Researcher: The target is a DUF982 domain-containing protein from Paracoccus, possibly just one domain of it. The site is a mostly helical surface, and the binder is a nanobody.

Target sequence: MPRITIRPVTYEEHAGKFRTVTDARGIGTALMMYCDPDDPAYQRAAEACLELEGGSADAEQVRFDFIAALEAAGVFVRDP

Starting nanobody: QVQLQESGGGLVQAGGSLRLSCAASRSISSLSSINWYRQPPGMQRELVATITSDGIINYADSVKGRFTISRDRARNTVYLQMNSLKPEDTGVYYCNALKIVESLPVHLSYWGQGTQVTVSS

This is the structural model for those sequences.
């Protein structure tokens, strides 16, 4: 079965360089790289990421939680 | 989201016993491990005991032979039986659950609110 993906999220890696993410692995990598594991926003997004990988998630809710975690970490998200 | 609730703490004389319970709001079979930590007064939180999903158990040296961790999958509960209690066992005891998925770089840690254990001399 094809993996469930999210509507793309594009965020600023560093000044002027952007990365686009569509799946659980991309979400998880970004969360690990930028987010504080003690932040409740990280917790919500990581749970959402695991549910997406497991095939039980609402993709739009996952996208929302991921964007919220990036923004809490001070990461600029383009066209959320 | 997993919520954890500890119970069973209290005041006990040295040499006594207590049994702590950690009730999980979801199936404990979906968790990688369930752990007990404690925080003695004025000290950092320290690991006491762990039980993995496949049943591997470990204890801190300071509690080996006195404490026993066990689980009841049907009740989604993990227990810590504490025997031969000493004043140095005094502290707040926290239940912690870890969820790791092999295919992803993220993992989740859930904490209960804690239950006080006080051992008088």
């Amino acid at each position: 079965m094809p993996r469930i993906t999210i509507r793309p999220v594009t965020y600023e890696e560093h000044a002027g360089k952007f990365r686009t993410v569509t799946d659980a692995r991309g979400i998880g990598t970004a969360l690990m790289m930028y987010c504080d594991p003690d932040d409740p926003a990280y917790q919500r997004a990581a749970e959402a990421c695991l549910e997406l990988e497991g095939g039980s998630a609402d993709a739009e809710q996952v996208r929302f939680d991921f964007i919220a975690a990036l923004e809490a970490a001070g990461v600029f998200v383009r066209d959320p | 989201q997993v919520q954890l609730q500890e119970s069973g703490g209290g005041l006990v004389q040295a040499g006594g016993s207590l049994r702590l319970s950690c009730a999980a709001s979801r199936s404990i079979s979906s968790l990688s491990s369930i752990n007990w930590y404690r925080q003695p007064p004025g000290m950092q939180r320290e690991l006491v005991a762990t039980i993995t999903s496949d049943g591997i158990i470990n204890y801190a040296d300071s509690v080996k032979g006195r404490f026993t961790i066990s689980r009841d999958r049907a009740r989604n509960t993990v227990y810590l039986q504490m025997n031969s209690l000493k004043p140095e066992d005094t502290g707040v005891y926290y239940c912690n659950a870890l969820k790791i998925v092999e295919s992803l770089p993220v993992h989740l840690s859930y904490w209960g609110q804690g239950t006080q254990v006080t051992v008088s001399s």

How do they meet?

Modeller: The structures and outcomes here are computed rather than measured, so they may be mistaken. Numbering runs sequentially along each chain, without an antibody scheme. Q1 and positions 99 to 110 are the binder's, and the other residues I name are the target's.

The binder mainly uses its CDR3 loop. L104 lies against target A24, R25, C49, L50 and E53, and P105 against G28 and T29. V106 meets G28, L31, M32 and L50, while L108 covers Q43, A46, E47 and L50. K99 and V101 also touch L50. Hydrogen bonds link S103 to R25 and E53, H107 to Y42, and both Y110 and framework Q1 to E47. Each candidate is built on the best design so far, the incumbent, and compared with it.

Researcher: What happens with L108M and Y110M together?

Modeller: That candidate ranks lower. Flexible methionines replace the leucine lying along the target helix from Q43 to L50 and the tyrosine bonded to E47. No reliable binding pose emerges. Losing the tyrosine hydroxyl may matter, but the effects of the mutations cannot be separated.

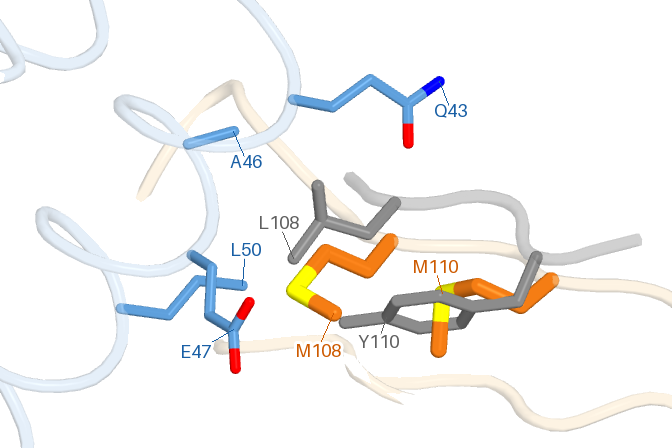
L108M and Y110M beside target Q43, A46, E47 and L50, with old side chains gray, new ones orange and target residues blue. In every panel, a dashed line is a polar contact in that particular model; only those that persist from model to model count as bonds in the text.

Researcher: How about S103G with Y110I?

Modeller: It also ranks lower. S103 hydrogen-bonds to target R25 and E53, and Y110 to E47, and neither replacement has a hydroxyl to offer those glutamates. That is a plausible cost, although the new arrangement is too uncertain to confirm it.

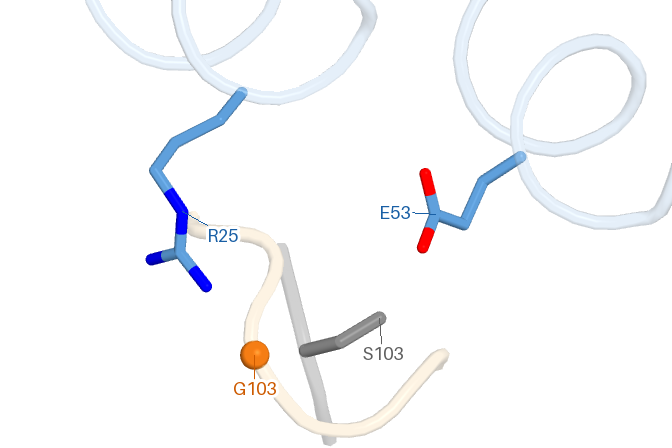
S103G with target R25 and E53.

Researcher: What does S109T do?

Modeller: The ranking is about unchanged, so the incumbent stays. Serine only grazes target Q43, and threonine does likewise. Its extra methyl group seems to find nothing useful here.

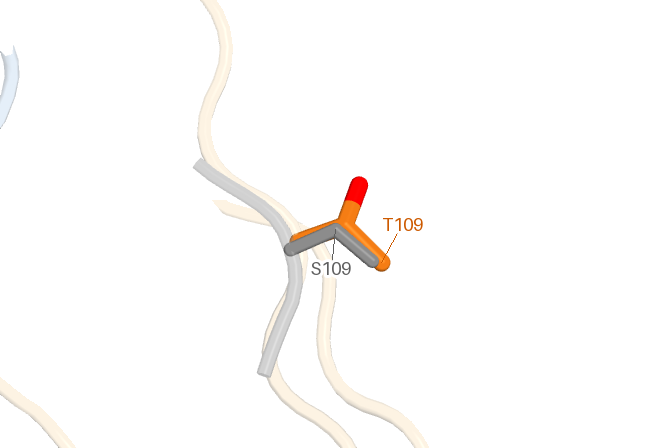
S109T, with no target residue close enough to draw.

Researcher: And V106W, in the middle of the contacting stretch?

Modeller: That ranks far lower. Valine nestles among target G28, L31, M32 and L50, whereas the tryptophan candidate cannot be placed with confidence. Both side chains are hydrophobic, so the likely difficulty is fitting a large indole between the helices.

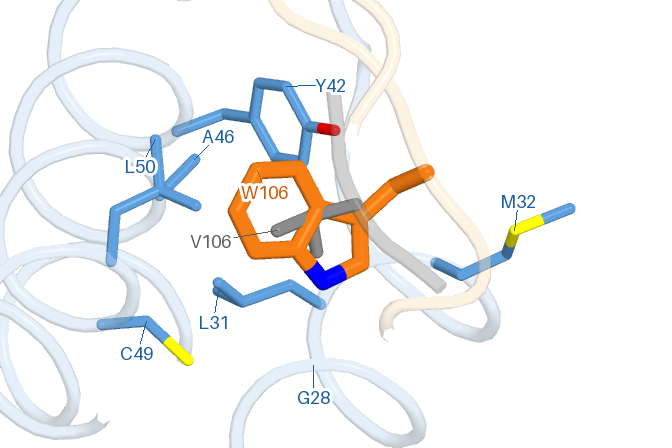
V106W among target G28, L31, M32, Y42, A46, C49 and L50.

Researcher: What about V101M, earlier in CDR3?

Modeller: It ranks roughly level and is not kept. Methionine rests on target L50 just as valine does, so the longer chain preserves the hydrophobic contact without gaining a partner.

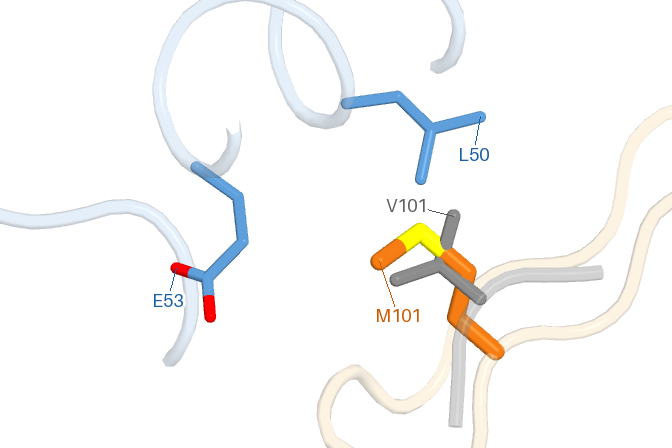
V101M near target L50 and E53.

Researcher: How do P105I and L108Y fare as a pair?

Modeller: They rank far lower. The incumbent has proline against target G28 and T29 and leucine against Q43, A46, E47 and L50, but the candidate has no dependable pose. Removing the proline ring could alter the loop, or tyrosine could crowd the helix. Neither is tested alone.

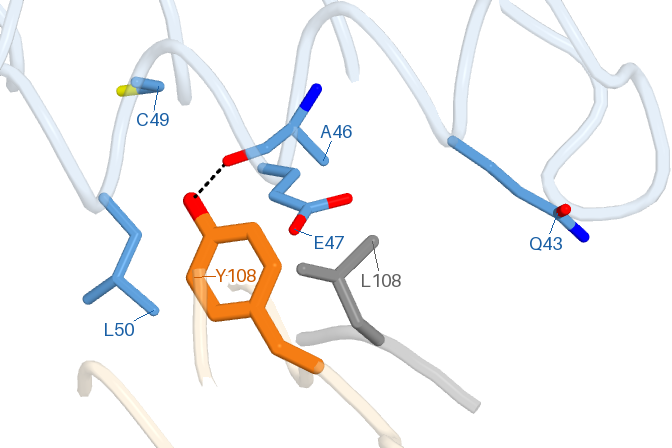
L108Y with target Q43, A46, E47, C49 and L50.

Researcher: And H107R with L108V?

Modeller: This candidate ranks higher and becomes the incumbent. R107 keeps the backbone hydrogen bond that histidine makes with target Y42. The shorter V108 touches A46 and E47, giving up Q43 and L50, while binder P105 gains contact with M32. The loop may be settling more comfortably, but the credit belongs to the pair.

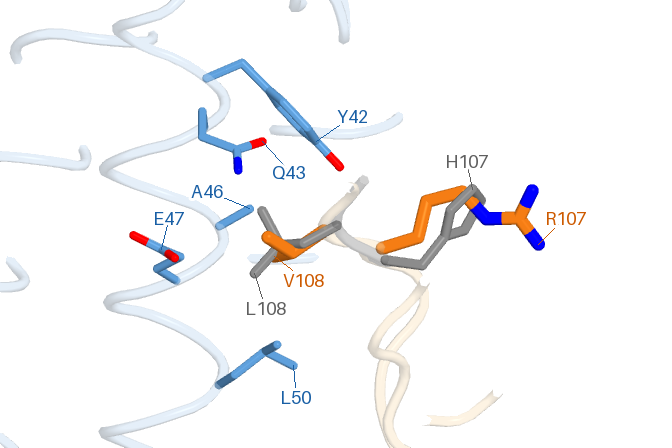
H107R and L108V beside target Y42, Q43, A46, E47 and L50.

Researcher: With those in place, what does L104M do?

Modeller: It ranks far lower. Leucine fits among target A24, R25, C49, L50 and E53, and with methionine the binding geometry is unresolved. Since the two are similar in size and hydrophobicity, leucine's branched shape appears to matter.

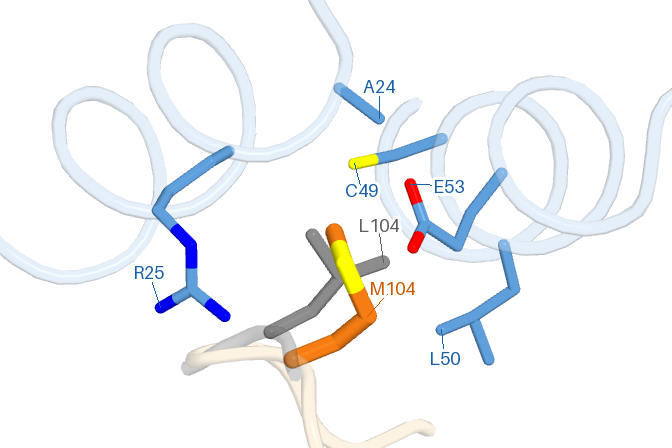
L104M among target A24, R25, C49, L50 and E53.

Researcher: How does S109H compare?

Modeller: About even, so serine stays. In this incumbent S109 has a backbone hydrogen bond with target Q43, and histidine retains it. A bond through the main chain can plausibly tolerate different side chains.

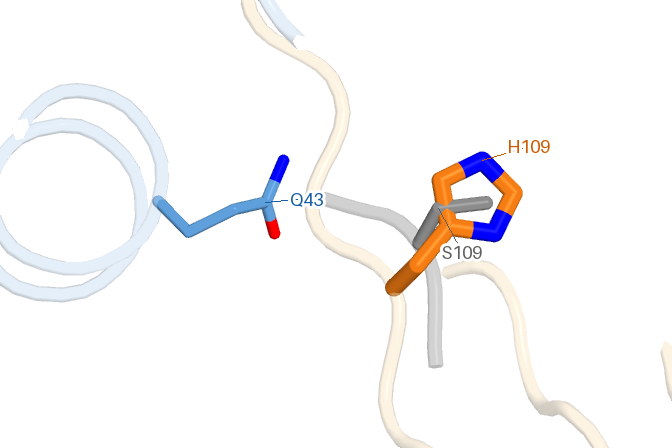
S109H beside target Q43.

Researcher: What comes of P105G?

Modeller: Its ranking hardly moves, and it is not adopted. Proline rests against target G28 and M32, while glycine merely brushes those and Y42. The binder also loses the bond from S103 to E53, and the packing of L104 on L50 and V106 on G28. The contacts do not explain why this costs so little.

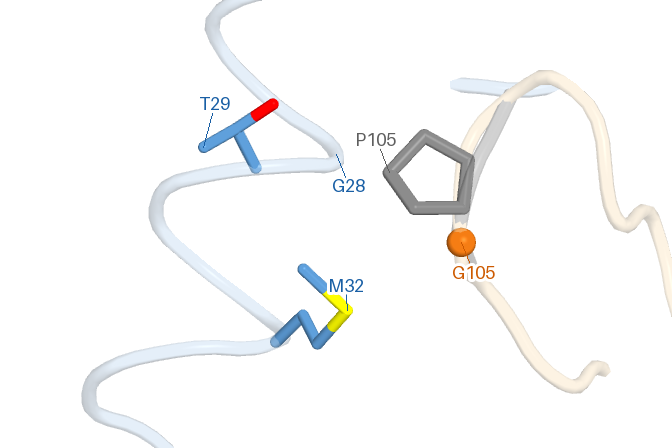
P105G with target G28, T29 and M32.

Researcher: And V106D?

Modeller: That mutation ranks far lower. Valine here touches target G28, L31, A46 and L50, a nonpolar patch. Aspartate yields no trustworthy pose, probably because its charge would have to shed water with nothing there to compensate.

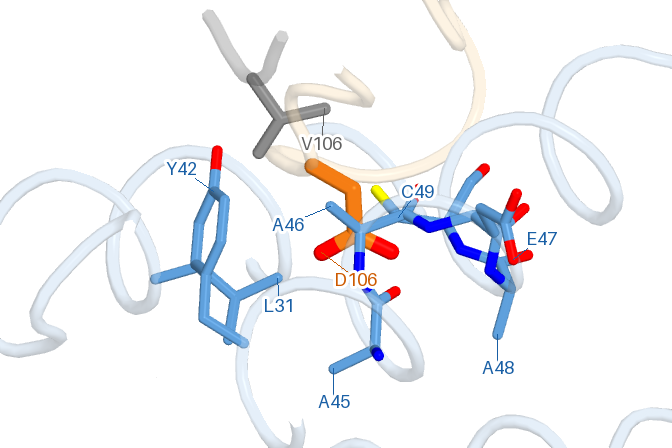
V106D laid onto the earlier design's pose, with target L31, Y42, A45, A46, E47, A48 and C49.

Researcher: What about L104T combined with S109T?

Modeller: The pair ranks far lower. Neither leucine's packing around target A24 and L50 nor the backbone bond from position 109 to Q43 can be followed into the candidate, whose placement is uncertain. I suspect the smaller, more polar residue at 104, because S109T alone is neutral in the starting design.

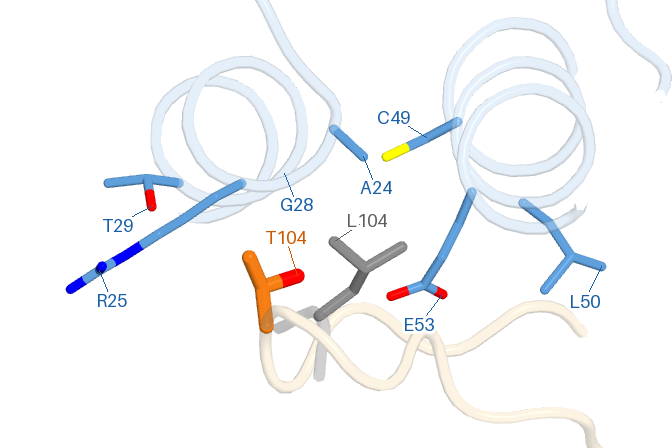
L104T among target A24, R25, G28, T29, C49, L50 and E53.

Researcher: How does P105T turn out?

Modeller: It ranks higher and is carried forward. Where proline simply leans on target G28 and M32, threonine hydrogen-bonds to the backbone of G28 and T29 while still touching M32. Its hydroxyl offers something proline and glycine lack, which may explain the gain. Elsewhere, binder Q1 picks up packing with E47 and R107 with P37, while S103 loses its bond to E53, L104 its contact with R25, and V106 its contact with G28.

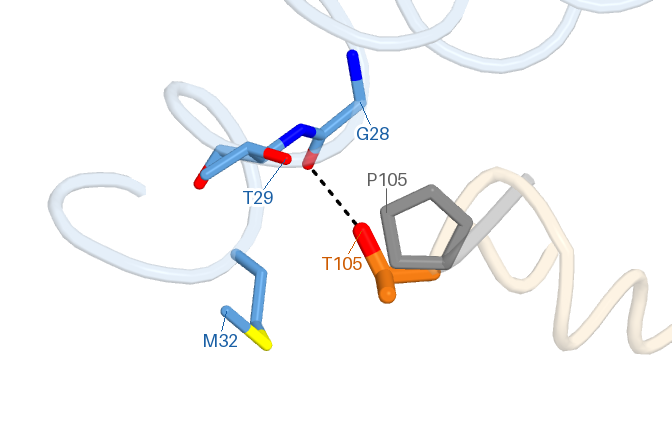
P105T beside target G28, T29 and M32.

Researcher: What is the effect of L104D on that design?

Modeller: A far lower ranking. Leucine now sits against target A24, L50 and E53, and the aspartate candidate finds no convincing fit. It removes hydrophobic surface and would bring a negative charge near E53, both likely penalties.

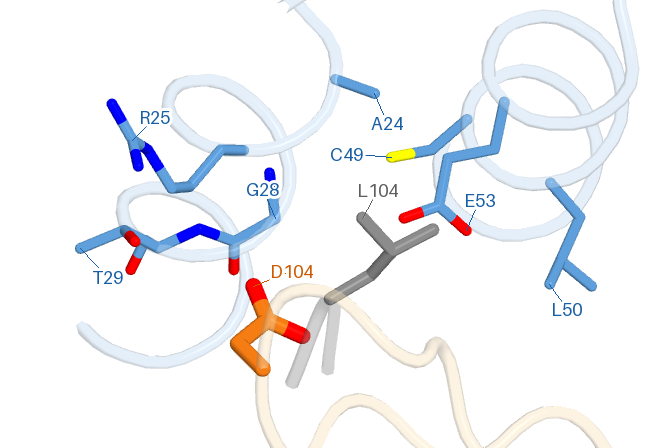
L104D with target A24, R25, G28, T29, C49, L50 and E53.

Researcher: And V101W with V108H?

Modeller: Together they rank far lower. In the incumbent, V101 touches target L50, and V108 touches A46, E47 and L50. The new contacts cannot be read reliably. Either ring might crowd this helix face, and histidine adds polarity, but I cannot single one out.

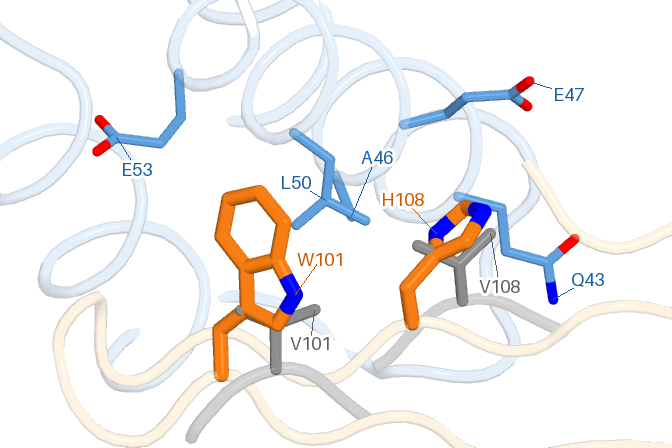
V101W and V108H near target Q43, A46, E47, L50 and E53.

Researcher: Where does R107Y land?

Modeller: Far lower than the incumbent. Arginine lies against target P37 and Y42, with backbone hydrogen bonds to Y42 and Q43. Tyrosine keeps P37 and the Y42 bond and reaches M32, but gives up the Y42 packing and the Q43 bond. Along the loop, S103 loses its backbone bond to R25 and V106 leaves A46, although L104 regains R25 and V106 regains G28. The rigid ring may shift the loop, but these exchanges only partly explain so large a drop.

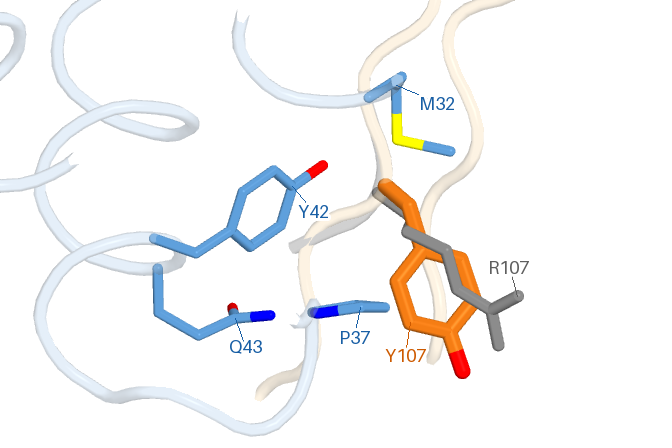
R107Y with target M32, P37, Y42 and Q43.

Researcher: What about V106F?

Modeller: Phenylalanine ranks far lower. Valine is seated on target A46 and L50, and no credible pose replaces that arrangement. Taken with tryptophan and aspartate, this suggests that the position needs something both compact and nonpolar.

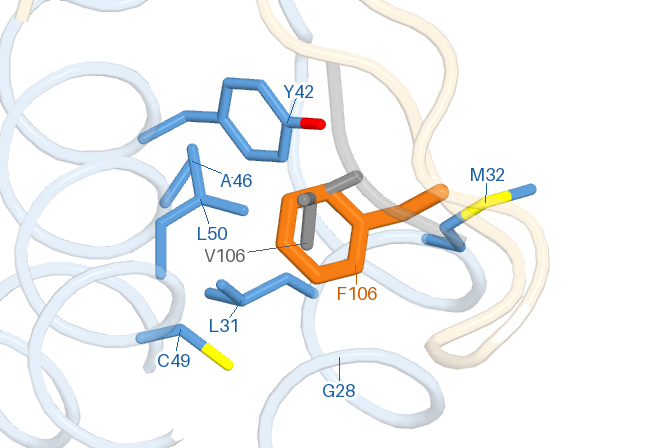
V106F among target G28, L31, M32, Y42, A46, C49 and L50.

Researcher: How does S109T fare on the present incumbent?

Modeller: Here it ranks higher, and it is kept. Threonine makes the same backbone hydrogen bond with target Q43 as serine. Binder L104 regains R25, while S103 loses its backbone bond to R25 and V108 its contact with E47. Those changes do not clearly explain the gain. As the same mutation is neutral in the starting design, its value seems to depend on the surrounding loop.

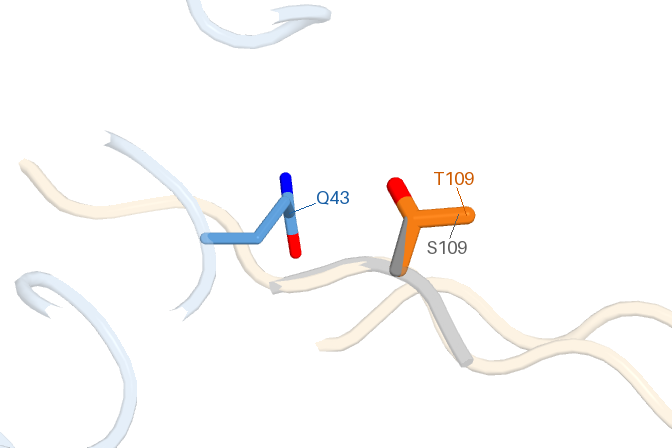
S109T beside target Q43.

Researcher: And V108N?

Modeller: That candidate ranks far lower. Valine contacts target A46 and L50, while asparagine leaves the pose in doubt. Its amide is similar in size but would probably lack hydrogen-bond partners against those nonpolar side chains.

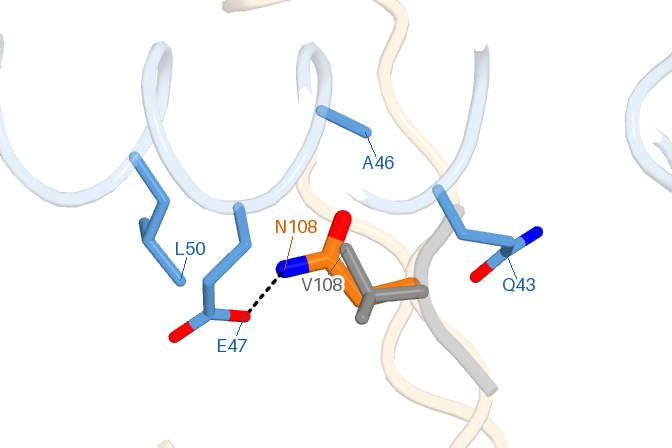
V108N with target Q43, A46, E47 and L50.

Researcher: Which design is best overall?

Modeller: The one carrying P105T, H107R, L108V and S109T. It ranks far higher than the start, and its predicted interface is moderately confident.

Final nanobody: QVQLQESGGGLVQAGGSLRLSCAASRSISSLSSINWYRQPPGMQRELVATITSDGIINYADSVKGRFTISRDRARNTVYLQMNSLKPEDTGVYYCNALKIVESLTVRVTYWGQGTQVTVSS

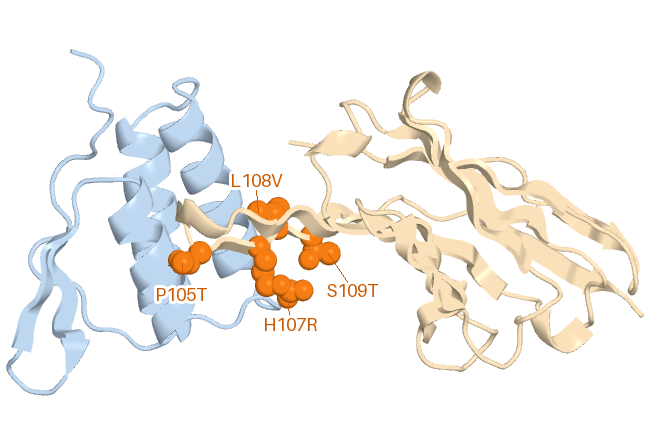
The whole final complex, with the target pale blue, the binder pale orange and side chains that differ from the start as orange spheres.

Researcher: So what does this target want from a binder?

Modeller: The predictions favor a CDR3 that sets branched, nonpolar side chains around target L50. Leucine at 104 also reaches A24, R25 and E53, and valines at 106 and 108 cover A46. K99 and V101 add contact with L50, and methionine is tolerated at 101.

Around that core, they favor hydrogen bonds. Threonine at 105 engages the backbone of target G28 and T29 while touching M32. Arginine at 107 rests on P37 and Y42 and has backbone bonds with Y42 and Q43, though its gain over histidine is seen only together with V108. Threonine at 109 keeps a backbone bond with Q43 and helps only in the remodelled loop. Binder Q1 and Y110 both bond to E47.

For predicted binding, avoid aromatic rings at 106, aspartate at 104 or 106, methionine at 104, tyrosine at 107 and asparagine at 108. Threonine at 104, rings at 108 and replacements for Y110 also look unfavorable, but that evidence comes only from paired mutations.